# Fitting an antibody around a tryptophan on a Bordetella DUF1508 protein

A tryptophan sits near the end of one strand of this target, just before a turn made of two glycines. The target is a DUF1508 domain-containing protein from Bordetella, and the starting binder was an antibody Fv that gathered both chains around that ring.

Target sequence: MGEAETDWRQADDYYWAGAPGWTICRVWVGGAYRYELWHTRDGVGRMVGSRASFQGAVALFEQQAKG

Starting heavy and light chains: VH: QVQLPESGPRLVKPSETLSLTCSVSGESINNSNSSWTWIRQHPGKGLEWIGNILYSGSSYYSPSLKTRLTISIDTSKNQFYLRLNSATAADTAVYYCARVDTIRYRGGLLVDLMDVWGQGTTVTVSS VL: DIVMTQSPLSLPVTPGEPASISCRSSQSLLVFGRYLFLDWYLQKPGQSPQLLIYLSSIRFSGVPDRFSGSGSGTYFTLKISRVEAEDVGVYYCMQSRFAPPTFGQGTKVEIK

Predicted structure:
């Protein structure tokens, strides 16, 4: 359970902010709702990946954080 | 060249089931980058999104039609289908099938393009 | 459902003149603070709808550069810099940020 190390703050129904530069967005795309993990570094944002659930996107973040 | 002709009975009696087929040619419907969509257009009115289906069988239905609607897919026939139970005059419309292709845009953003539409088929619900 | 409201509903135009159509959404269509999930379609007389613009401002392949789109959060504009006879038809905006996707009621463009 690595969740306790990073608090995700929900800014609205479709947006969560986590560690500095990290966000999760809920988006309708590919015929379903997807939870997209975004990382901004030096003013440049990119989508790291997407998952079917919020918890899946958090898990994806945790994979990035340990590397 | 991808084409999506719609077919099925053009006259449906009230309370009966409206059934349509979308036949996909020019590409395989078994495609993880696409979703397959039904849209309708009522006489003299605008477009209404009805629902979709993925090659896996996973689907989403418009809340207004959800209780009467079934969308199904047969990848071996390269077809997907619309069934709308308990038809009423309010279901009279031109019905379109469409392909939504998911692409990557700058920064890795995923974007849906509804870029191929069928020619449309008129279904009238009348006694 | 997200309500999409177009204005005007009917737009008579003179060939060679500019035209402008607006679309308003009941909720912001912004994703990641940058991307607007608003598309424009044209349905020419007797035809199926065709995609013109996606992400509020990006022309789909083959769409002439006289078509341009812009917007912010909840307000969107489609502009035609010089209307041609082939541009007649009904224009629809559609939001794709939220399920179900929803269309505006359409703007009928006619030559006058």
């Amino acid at each position: 359970m690595g969740e306790a190390e990073t608090d995700w703050r929900q800014a609205d129904d479709y947006y969560w902010a986590g560690a500095p530069g990290w966000t999760i967005c809920r988006v309708w795309v590919g015929g379903a709702y997807r939870y997209e993990l975004w990382h901004t570094r030096d003013g440049v944002g990119r989508m790291v990946g997407s998952r079917a659930s919020f918890q899946g996107a958090v898990a994806l973040f945790e994979q990035q954080a340990k590397g | 060249q991808v084409q999506l002709p719609e077919s099925g009975p053009r006259l449906v009696k009230p309370s009966e089931t409206l059934s349509l087929t979308c036949s996909v040619s020019g590409e395989s419907i078994n495609n993880s980058n696409s979703s397959w969509t039904w849209i309708r257009q009522h006489p003299g009115k605008g477009l209404e999104w009805i629902g979709n289906i993925l090659y896996s069988g996973s689907s989403y239905y418009s809340p207004s039609l959800k209780t009467r609607l079934t969308i199904s897919i047969d990848t071996s026939k390269n077809q997907f289908y619309l069934r709308l139970n308990s038809a009423t005059a309010a279901d009279t419309a031109v019905y379109y099938c469409a392909r939504v292709d998911t692409i990557r845009y700058r920064g890795g953003l995923l974007v849906d393009l509804m870029d191929v539409w069928g020619q449309g088929t008129t279904v009238t619900v009348s006694s | 459902d997200i309500v999409m409201t177009q204005s005007p509903l009917s737009l008579p135009v003179t060939p060679g003149e500019p035209a402008s159509i607006s679309c308003r959404s009941s909720q912001s269509l912004l994703v990641f603070g940058r991307y607007l999930f608003l598309d424009w379609y044209l349905q020419k007389p007797g035809q199926s709808p065709q995609l013109l613009i996606y992400l509020s401002s990006i022309r789909f392949s083959g769409v002439p550069d006289r078509f341009s789109g812009s917007g912010s959060g909840t307000y969107f504009t489609l502009k035609i810099s010089r209307v041609e006879a082939e541009d007649v038809g009904v224009y629809y905006c559609m939001q794709s940020r939220f399920a179900p996707p929803t269309f505006g009621q359409g703007t009928k463009v006619e030559i006058k």

All structures and mutation effects here came from computational prediction, and none was measured. Residues are numbered sequentially along each chain. Binder positions are labelled heavy or light.

At the outset, heavy W49, heavy Y60, light A99 and light P101 surrounded target W28. Heavy N52 and D112 hydrogen-bonded to the backbone of the target's G30–G31 turn, while CDR-H3 and CDR-L1 covered the sheet around target W38. The starting design served as the first lead.

## Heavy S35T + heavy T102H + light A99K

This variant was predicted to bind far less avidly than the current lead. Light A99 had nestled against target W28 and Y33, and heavy S35 and T102 lay by the glycine turn. Larger side chains may have crowded these spots, but no reliable complex emerged to show it.

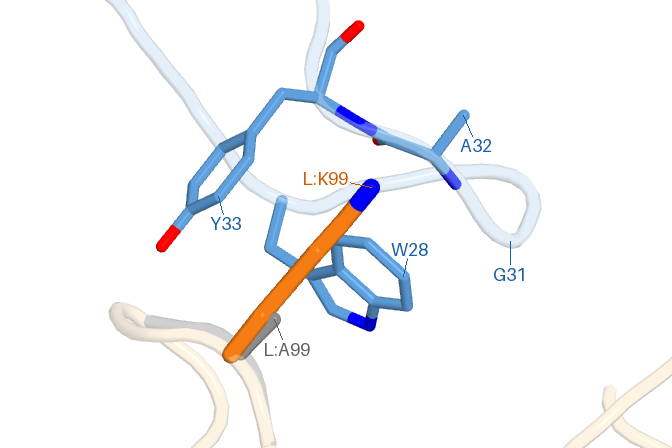
Light A99K near target W28 and Y33, with the old side chain gray, the new one orange and the target blue. Only one of the repeated predictions is pictured each time, with dashes for its possible hydrogen bonds; the discussion ignores those that don't recur across predictions.

## Heavy G108I + heavy D112T + light P101L

With these mutations, predicted affinity fell steeply and the binding mode became uncertain. Heavy D112 had bonded to the backbone of target G30, which a shorter, neutral threonine might not reach. Light P101 on target W28 and heavy G108 near target M47 changed too, so the cause stayed open.

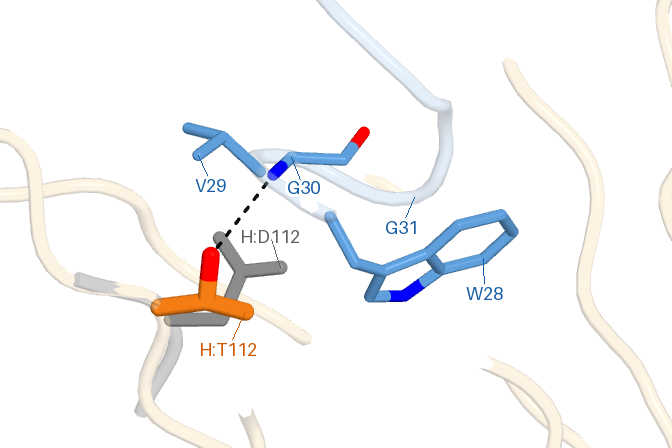
Heavy D112T beside target V29 and G30.

## Heavy L109V + heavy D112E + light P101M

Modelled association was strongly disfavored for this trio, which found no settled position on the target. Glutamate kept the charge of heavy D112 but added a carbon, possibly overshooting target G30. The other mutations replaced side chains that had rested on target W38 and W28.

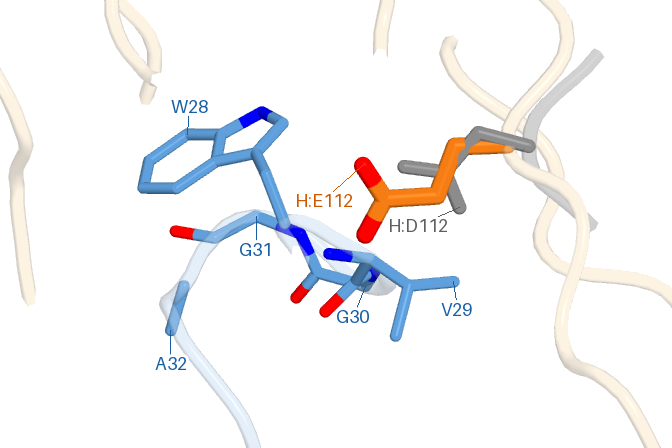
Heavy D112E beside target V29, G30 and G31.

## Heavy N52M

Heavy N52M alone severely impaired predicted engagement, leaving no credible docking. The asparagine in CDR-H2 had hydrogen-bonded to the backbone of target G31. A glycine turn offers mostly exposed backbone, so a longer, nonpolar methionine was probably a poor partner.

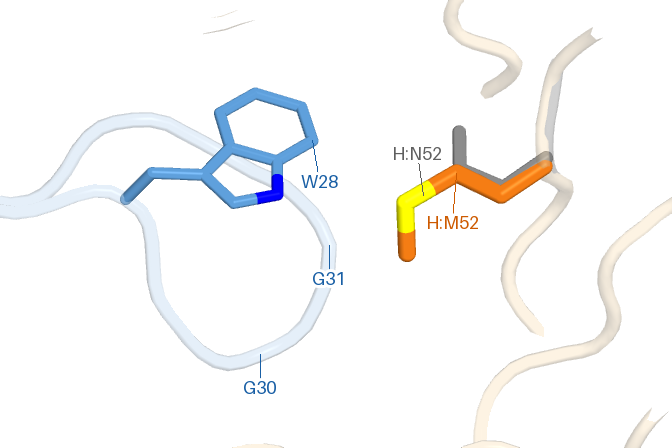
Heavy N52M near target G30 and G31.

## Heavy S35R + light F37L + light R97L

The prediction placed this variant far below the current lead, without a dependable structure. Light F37 had covered target V27, and light R97 had leaned on target Y14 while pairing backbones with target W28. Heavy S35R also put a long, charged side chain by the turn, and the effects could not be separated.

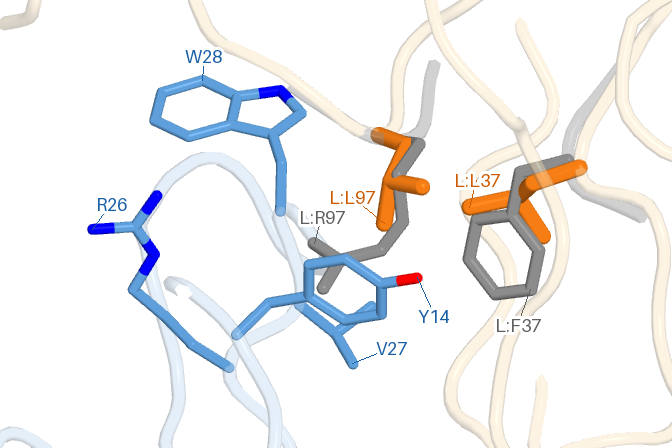
Light R97L and F37L near target Y14, V27 and W28.

## Heavy N52Q + heavy R104Y + light F32L

The forecast here was much weaker binding, with no clear placement. Light F32 had lain across target C25, W38 and G45, whereas heavy R104 only grazed target M47. Glutamine preserved the amide of heavy N52, so its extra length may have mattered, though this variant did not isolate it.

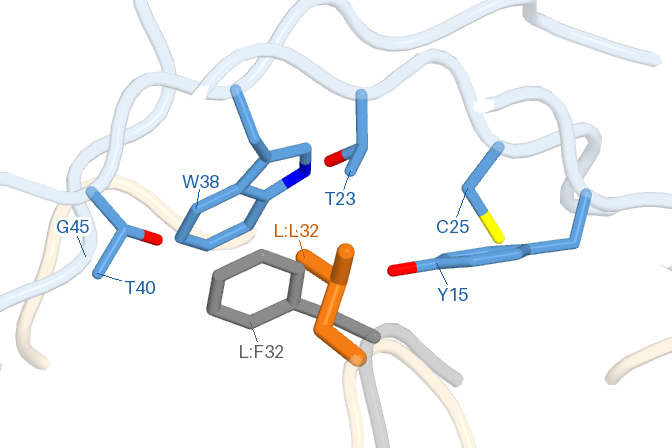
Light F32L near target C25, W38 and G45.

## Light F32M

Light F32M was predicted to bind more avidly and became the current lead. This CDR-L1 position kept target C25 and W38, traded G45 for T23, and gained a hydrogen bond from its own backbone to target Y15. A flexible, unbranched methionine plausibly let the loop settle onto the sheet better than a rigid ring did.

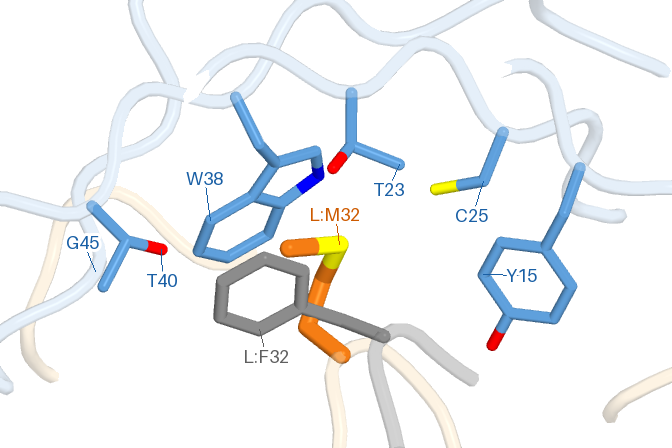
Light F32M among target Y15, T23, C25 and W38.

## Heavy Y60N + light L30V + light R34Q

Expected affinity rose with these mutations, and all three were carried forward. Heavy N60 still lay against target W28 and added a hydrogen bond to the G31 backbone. Light V30 kept the backbone bond to target Y15, and light position 34 made no lasting contact either way. The new bond at the turn was the likeliest contributor, though it was not tested alone.

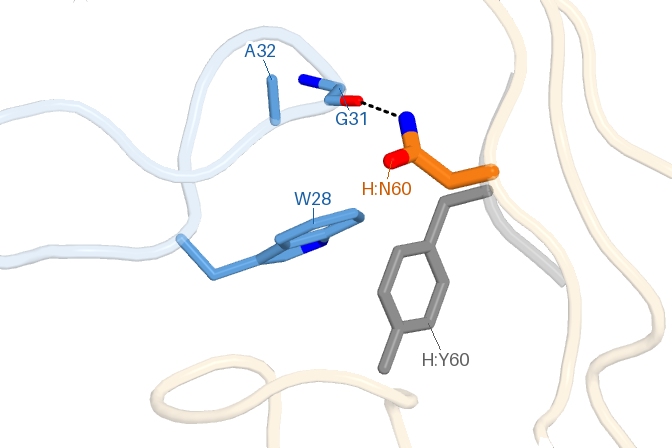
Heavy Y60N beside target W28 and G31.

## Heavy N60E + light F98L + light A99M

Predicted association was heavily disfavored relative to the current lead, and no convincing complex formed. Glutamate lacks the side-chain hydrogen-bond donor of heavy N60. In CDR-L3, the variant also removed the ring that met target Y14 and enlarged the alanine beside target W28 and Y33. Any of these could have hurt.

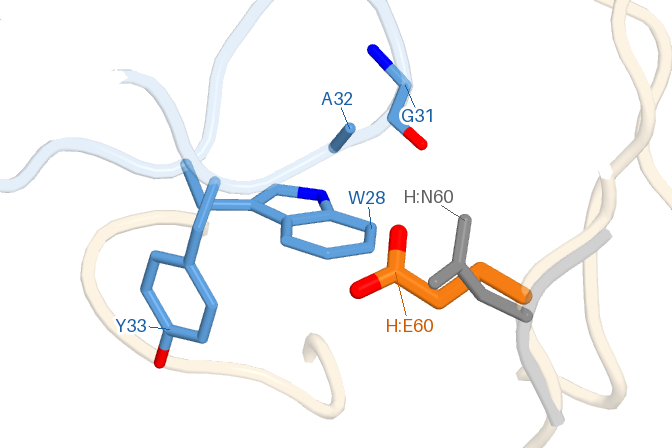
Heavy N60E near target W28 and G31.

## Heavy L109H

Heavy L109H impaired modelled engagement. The histidine bonded to target E36 but gave up the leucine's packing on target W38, which light Q34 now touched. Heavy G107 and L110 lost hold of target M47, and heavy L54 left target G31. The new polar bond apparently did not repay the disturbance to CDR-H3.

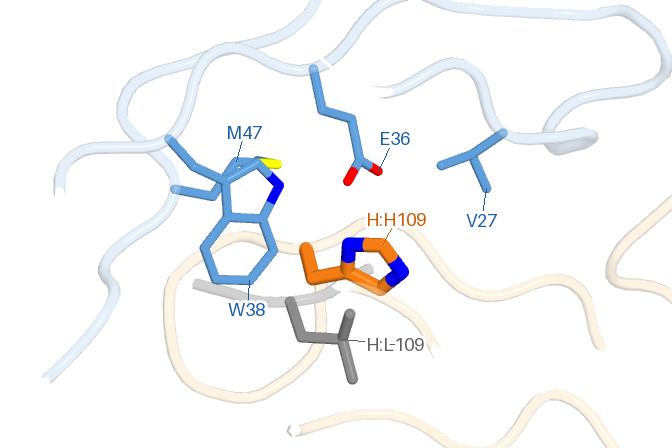
Heavy L109H near target E36, W38 and M47.

## Heavy G107L + heavy L110P + light M32I

This combination was computed to rank far below the current lead. Heavy L107 reached target V44 and R46, and heavy P110 added target E36 to its neighbors. However, light I32 lost target T23, light positions 30 and 32 both lost their bonds to target Y15, and heavy L54 and T102 slipped off the turn. The branched isoleucine or the rigid proline may have displaced the loops.

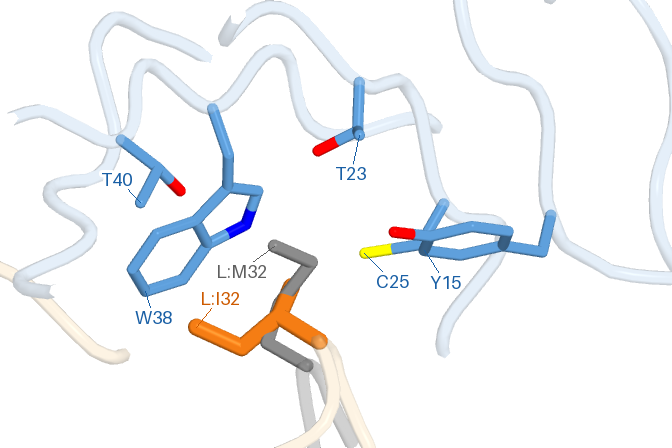
Light M32I near target Y15, T23, C25 and W38.

## Heavy L54Q + heavy G107W + light R97D

Predicted binding weakened sharply, and the antibody's position was unresolved. Heavy L54 had covered target G31, and heavy G107 had paired backbones with target M47, where tryptophan added considerable bulk. Light R97D reversed the charge of a side chain that, in the current lead, bonded to the backbone of target R26.

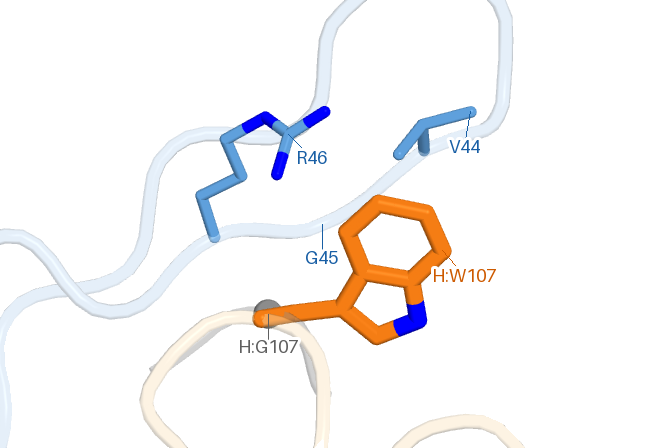
Heavy G107W near target V44, G45 and R46.

## Light F37I + light R97L + light A99V

This variant was expected to bind far less avidly. Light I37 no longer reached target V27, although light L97 did, exchanging the bond to target R26 for a backbone pairing with W28. Light V99 kept the alanine's contacts and light S28 gained a bond to target Y14, but light P101 came off target W28. CDR-L3 may have shifted, though such mixed changes did not fully explain so large a drop.

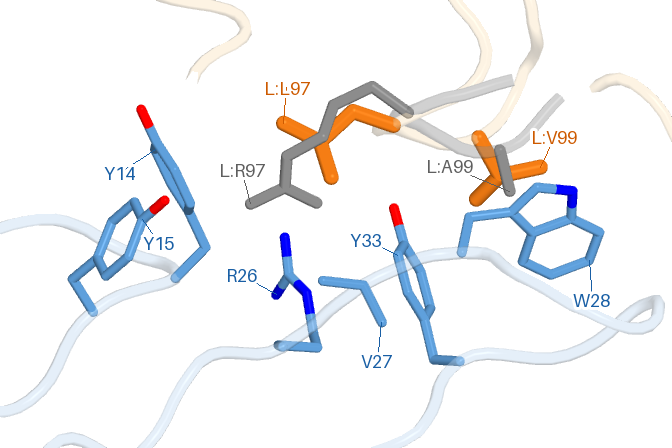
Light R97L and A99V near target Y14, R26, W28 and Y33.

## Heavy N60Y + heavy V111A + light A99P

Computed affinity fell with this set. Restoring tyrosine at heavy 60 removed its bond to target G31, and light P99, lacking a backbone NH, lost the bond to target Y33. Heavy position 111 stayed marginal, while heavy W49, L54 and T102 lost contact with target W28 and the turn. The missing bonds plausibly loosened this end of the interface.

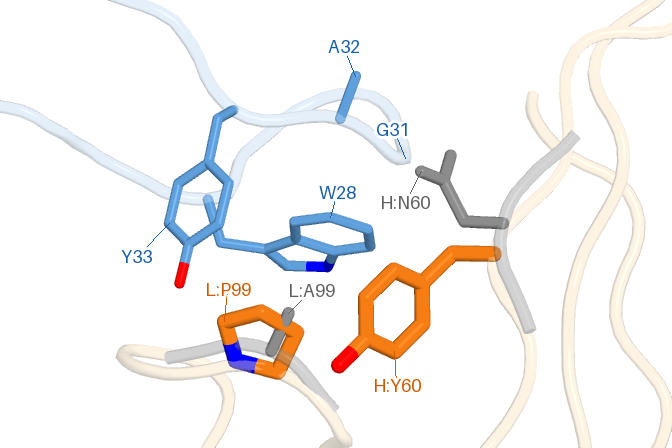
Light A99P and heavy N60Y around target W28, G31 and Y33.

## Heavy N60L

With heavy N60L, modelled association was strongly disfavored and no trustworthy arrangement remained. Leucine is close to asparagine in size but cannot hydrogen-bond to target G31. Tyrosine had supported a complex without that bond, perhaps through its flat ring against target W28. Leucine offered neither feature.

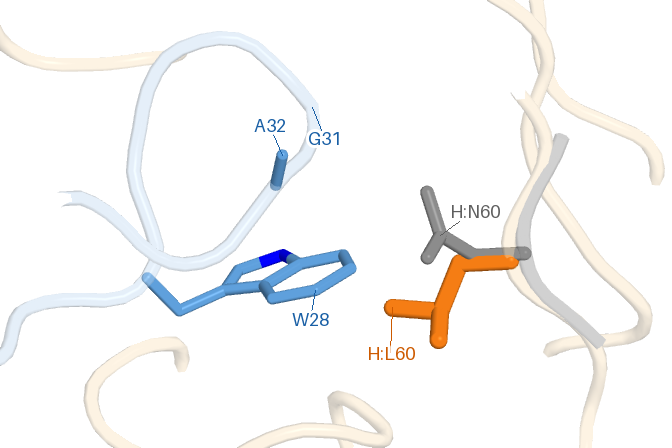
Heavy N60L beside target W28 and G31.

## Heavy N60F + light S96A + light A99I

Predicted engagement was badly impaired, with no firm docking to inspect. All three positions bordered target W28, light S96 only faintly. Phenylalanine removed the polar group at heavy 60, and isoleucine may have overfilled the space that light A99 occupied.

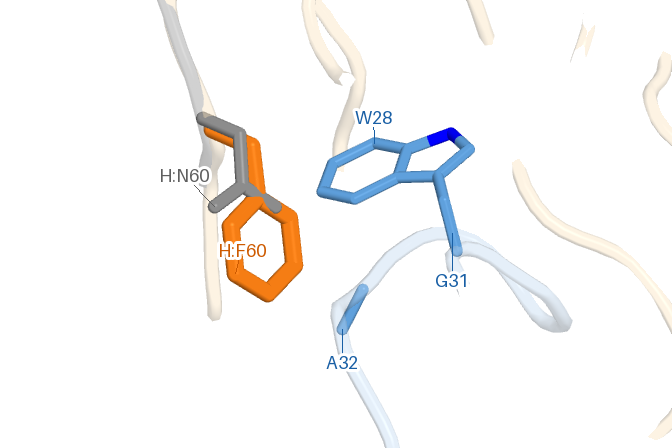
Heavy N60F near target W28, G31 and A32.

## Heavy S35T + heavy L110I + light F98L

The prediction put this variant far below the current lead and gave no reliable complex. Heavy L110 had bridged target V29 and M47, light F98 had met target Y14, and heavy S35 had brushed target G31. The substitutions were conservative, and the old contacts did not reveal which mattered.

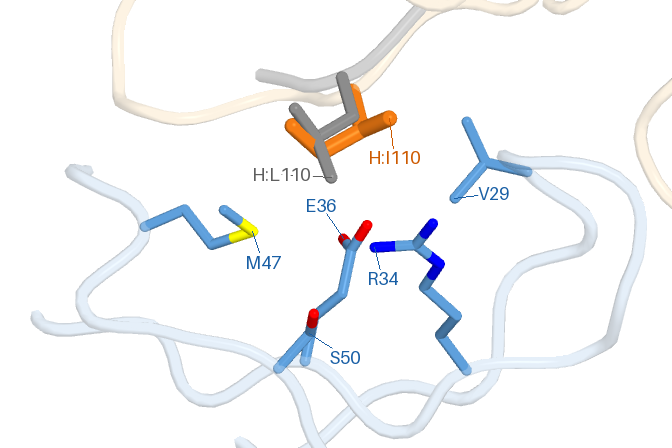
Heavy L110I between target V29 and M47.

## Heavy S35T + heavy G107L + light V31L

Predicted binding improved, and this variant became the current lead. Heavy T35 closed onto target G31. Heavy L107 added packing on target V44 and R46 while keeping the backbone pairing with M47. Light L31 spanned target C25 and V27, as light F37 left V27. Added nonpolar coverage probably helped, though no single mutation could claim it. Heavy S35T and G107L had each appeared in poor variants, so their companions evidently mattered.

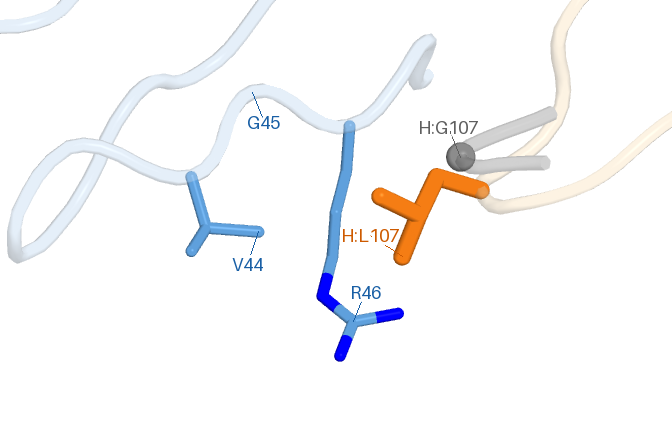
Heavy G107L beside target V44 and R46.

## What this target wants from a binder

That last variant was the best overall, predicted to bind far better than the start through a confidently modelled interface. It carried heavy S35T + Y60N + G107L and light L30V + V31L + F32M + R34Q.

Final heavy and light chains: VH: QVQLPESGPRLVKPSETLSLTCSVSGESINNSNSTWTWIRQHPGKGLEWIGNILYSGSSNYSPSLKTRLTISIDTSKNQFYLRLNSATAADTAVYYCARVDTIRYRLGLLVDLMDVWGQGTTVTVSS VL: DIVMTQSPLSLPVTPGEPASISCRSSQSLVLMGQYLFLDWYLQKPGQSPQLLIYLSSIRFSGVPDRFSGSGSGTYFTLKISRVEAEDVGVYYCMQSRFAPPTFGQGTKVEIK

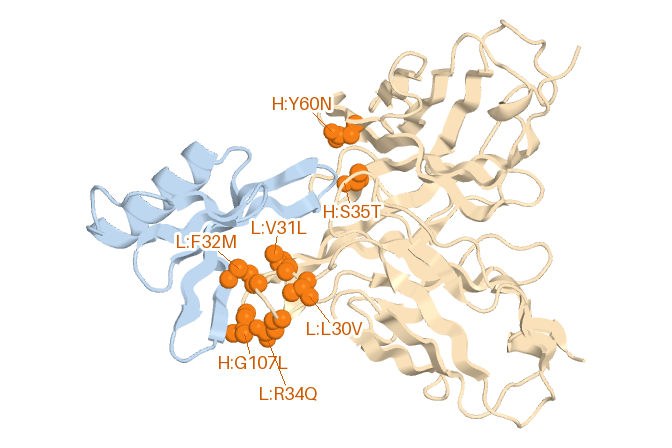
The final complex, with the target pale blue, the binder pale orange and side chains that differ from the start as orange spheres.

Around target W28, the predictions favored a close enclosure of heavy W49 and N60 with light A99 and P101. At the glycine turn, they favored short polar side chains that bond to backbone: heavy N52, N60 and D112. Nonpolar replacements at heavy 52 and 60 were each very costly on their own.

Across the sheet, the predictions favored aliphatic side chains: light L31 and M32 over target C25, and heavy L107, L109 and L110 along target V44, W38, V29 and M47. The best design also kept backbone bonds to target Y15, Y33 and M47, with light R97 reaching the target R26 backbone and light F98 against target Y14.

The predictions argued against trading the packing of heavy L109 for a polar bond. Variants that enlarged light A99 or replaced heavy D112, light R97, F98 or P101 also fared poorly, although those mutations always came with others and are less certain warnings.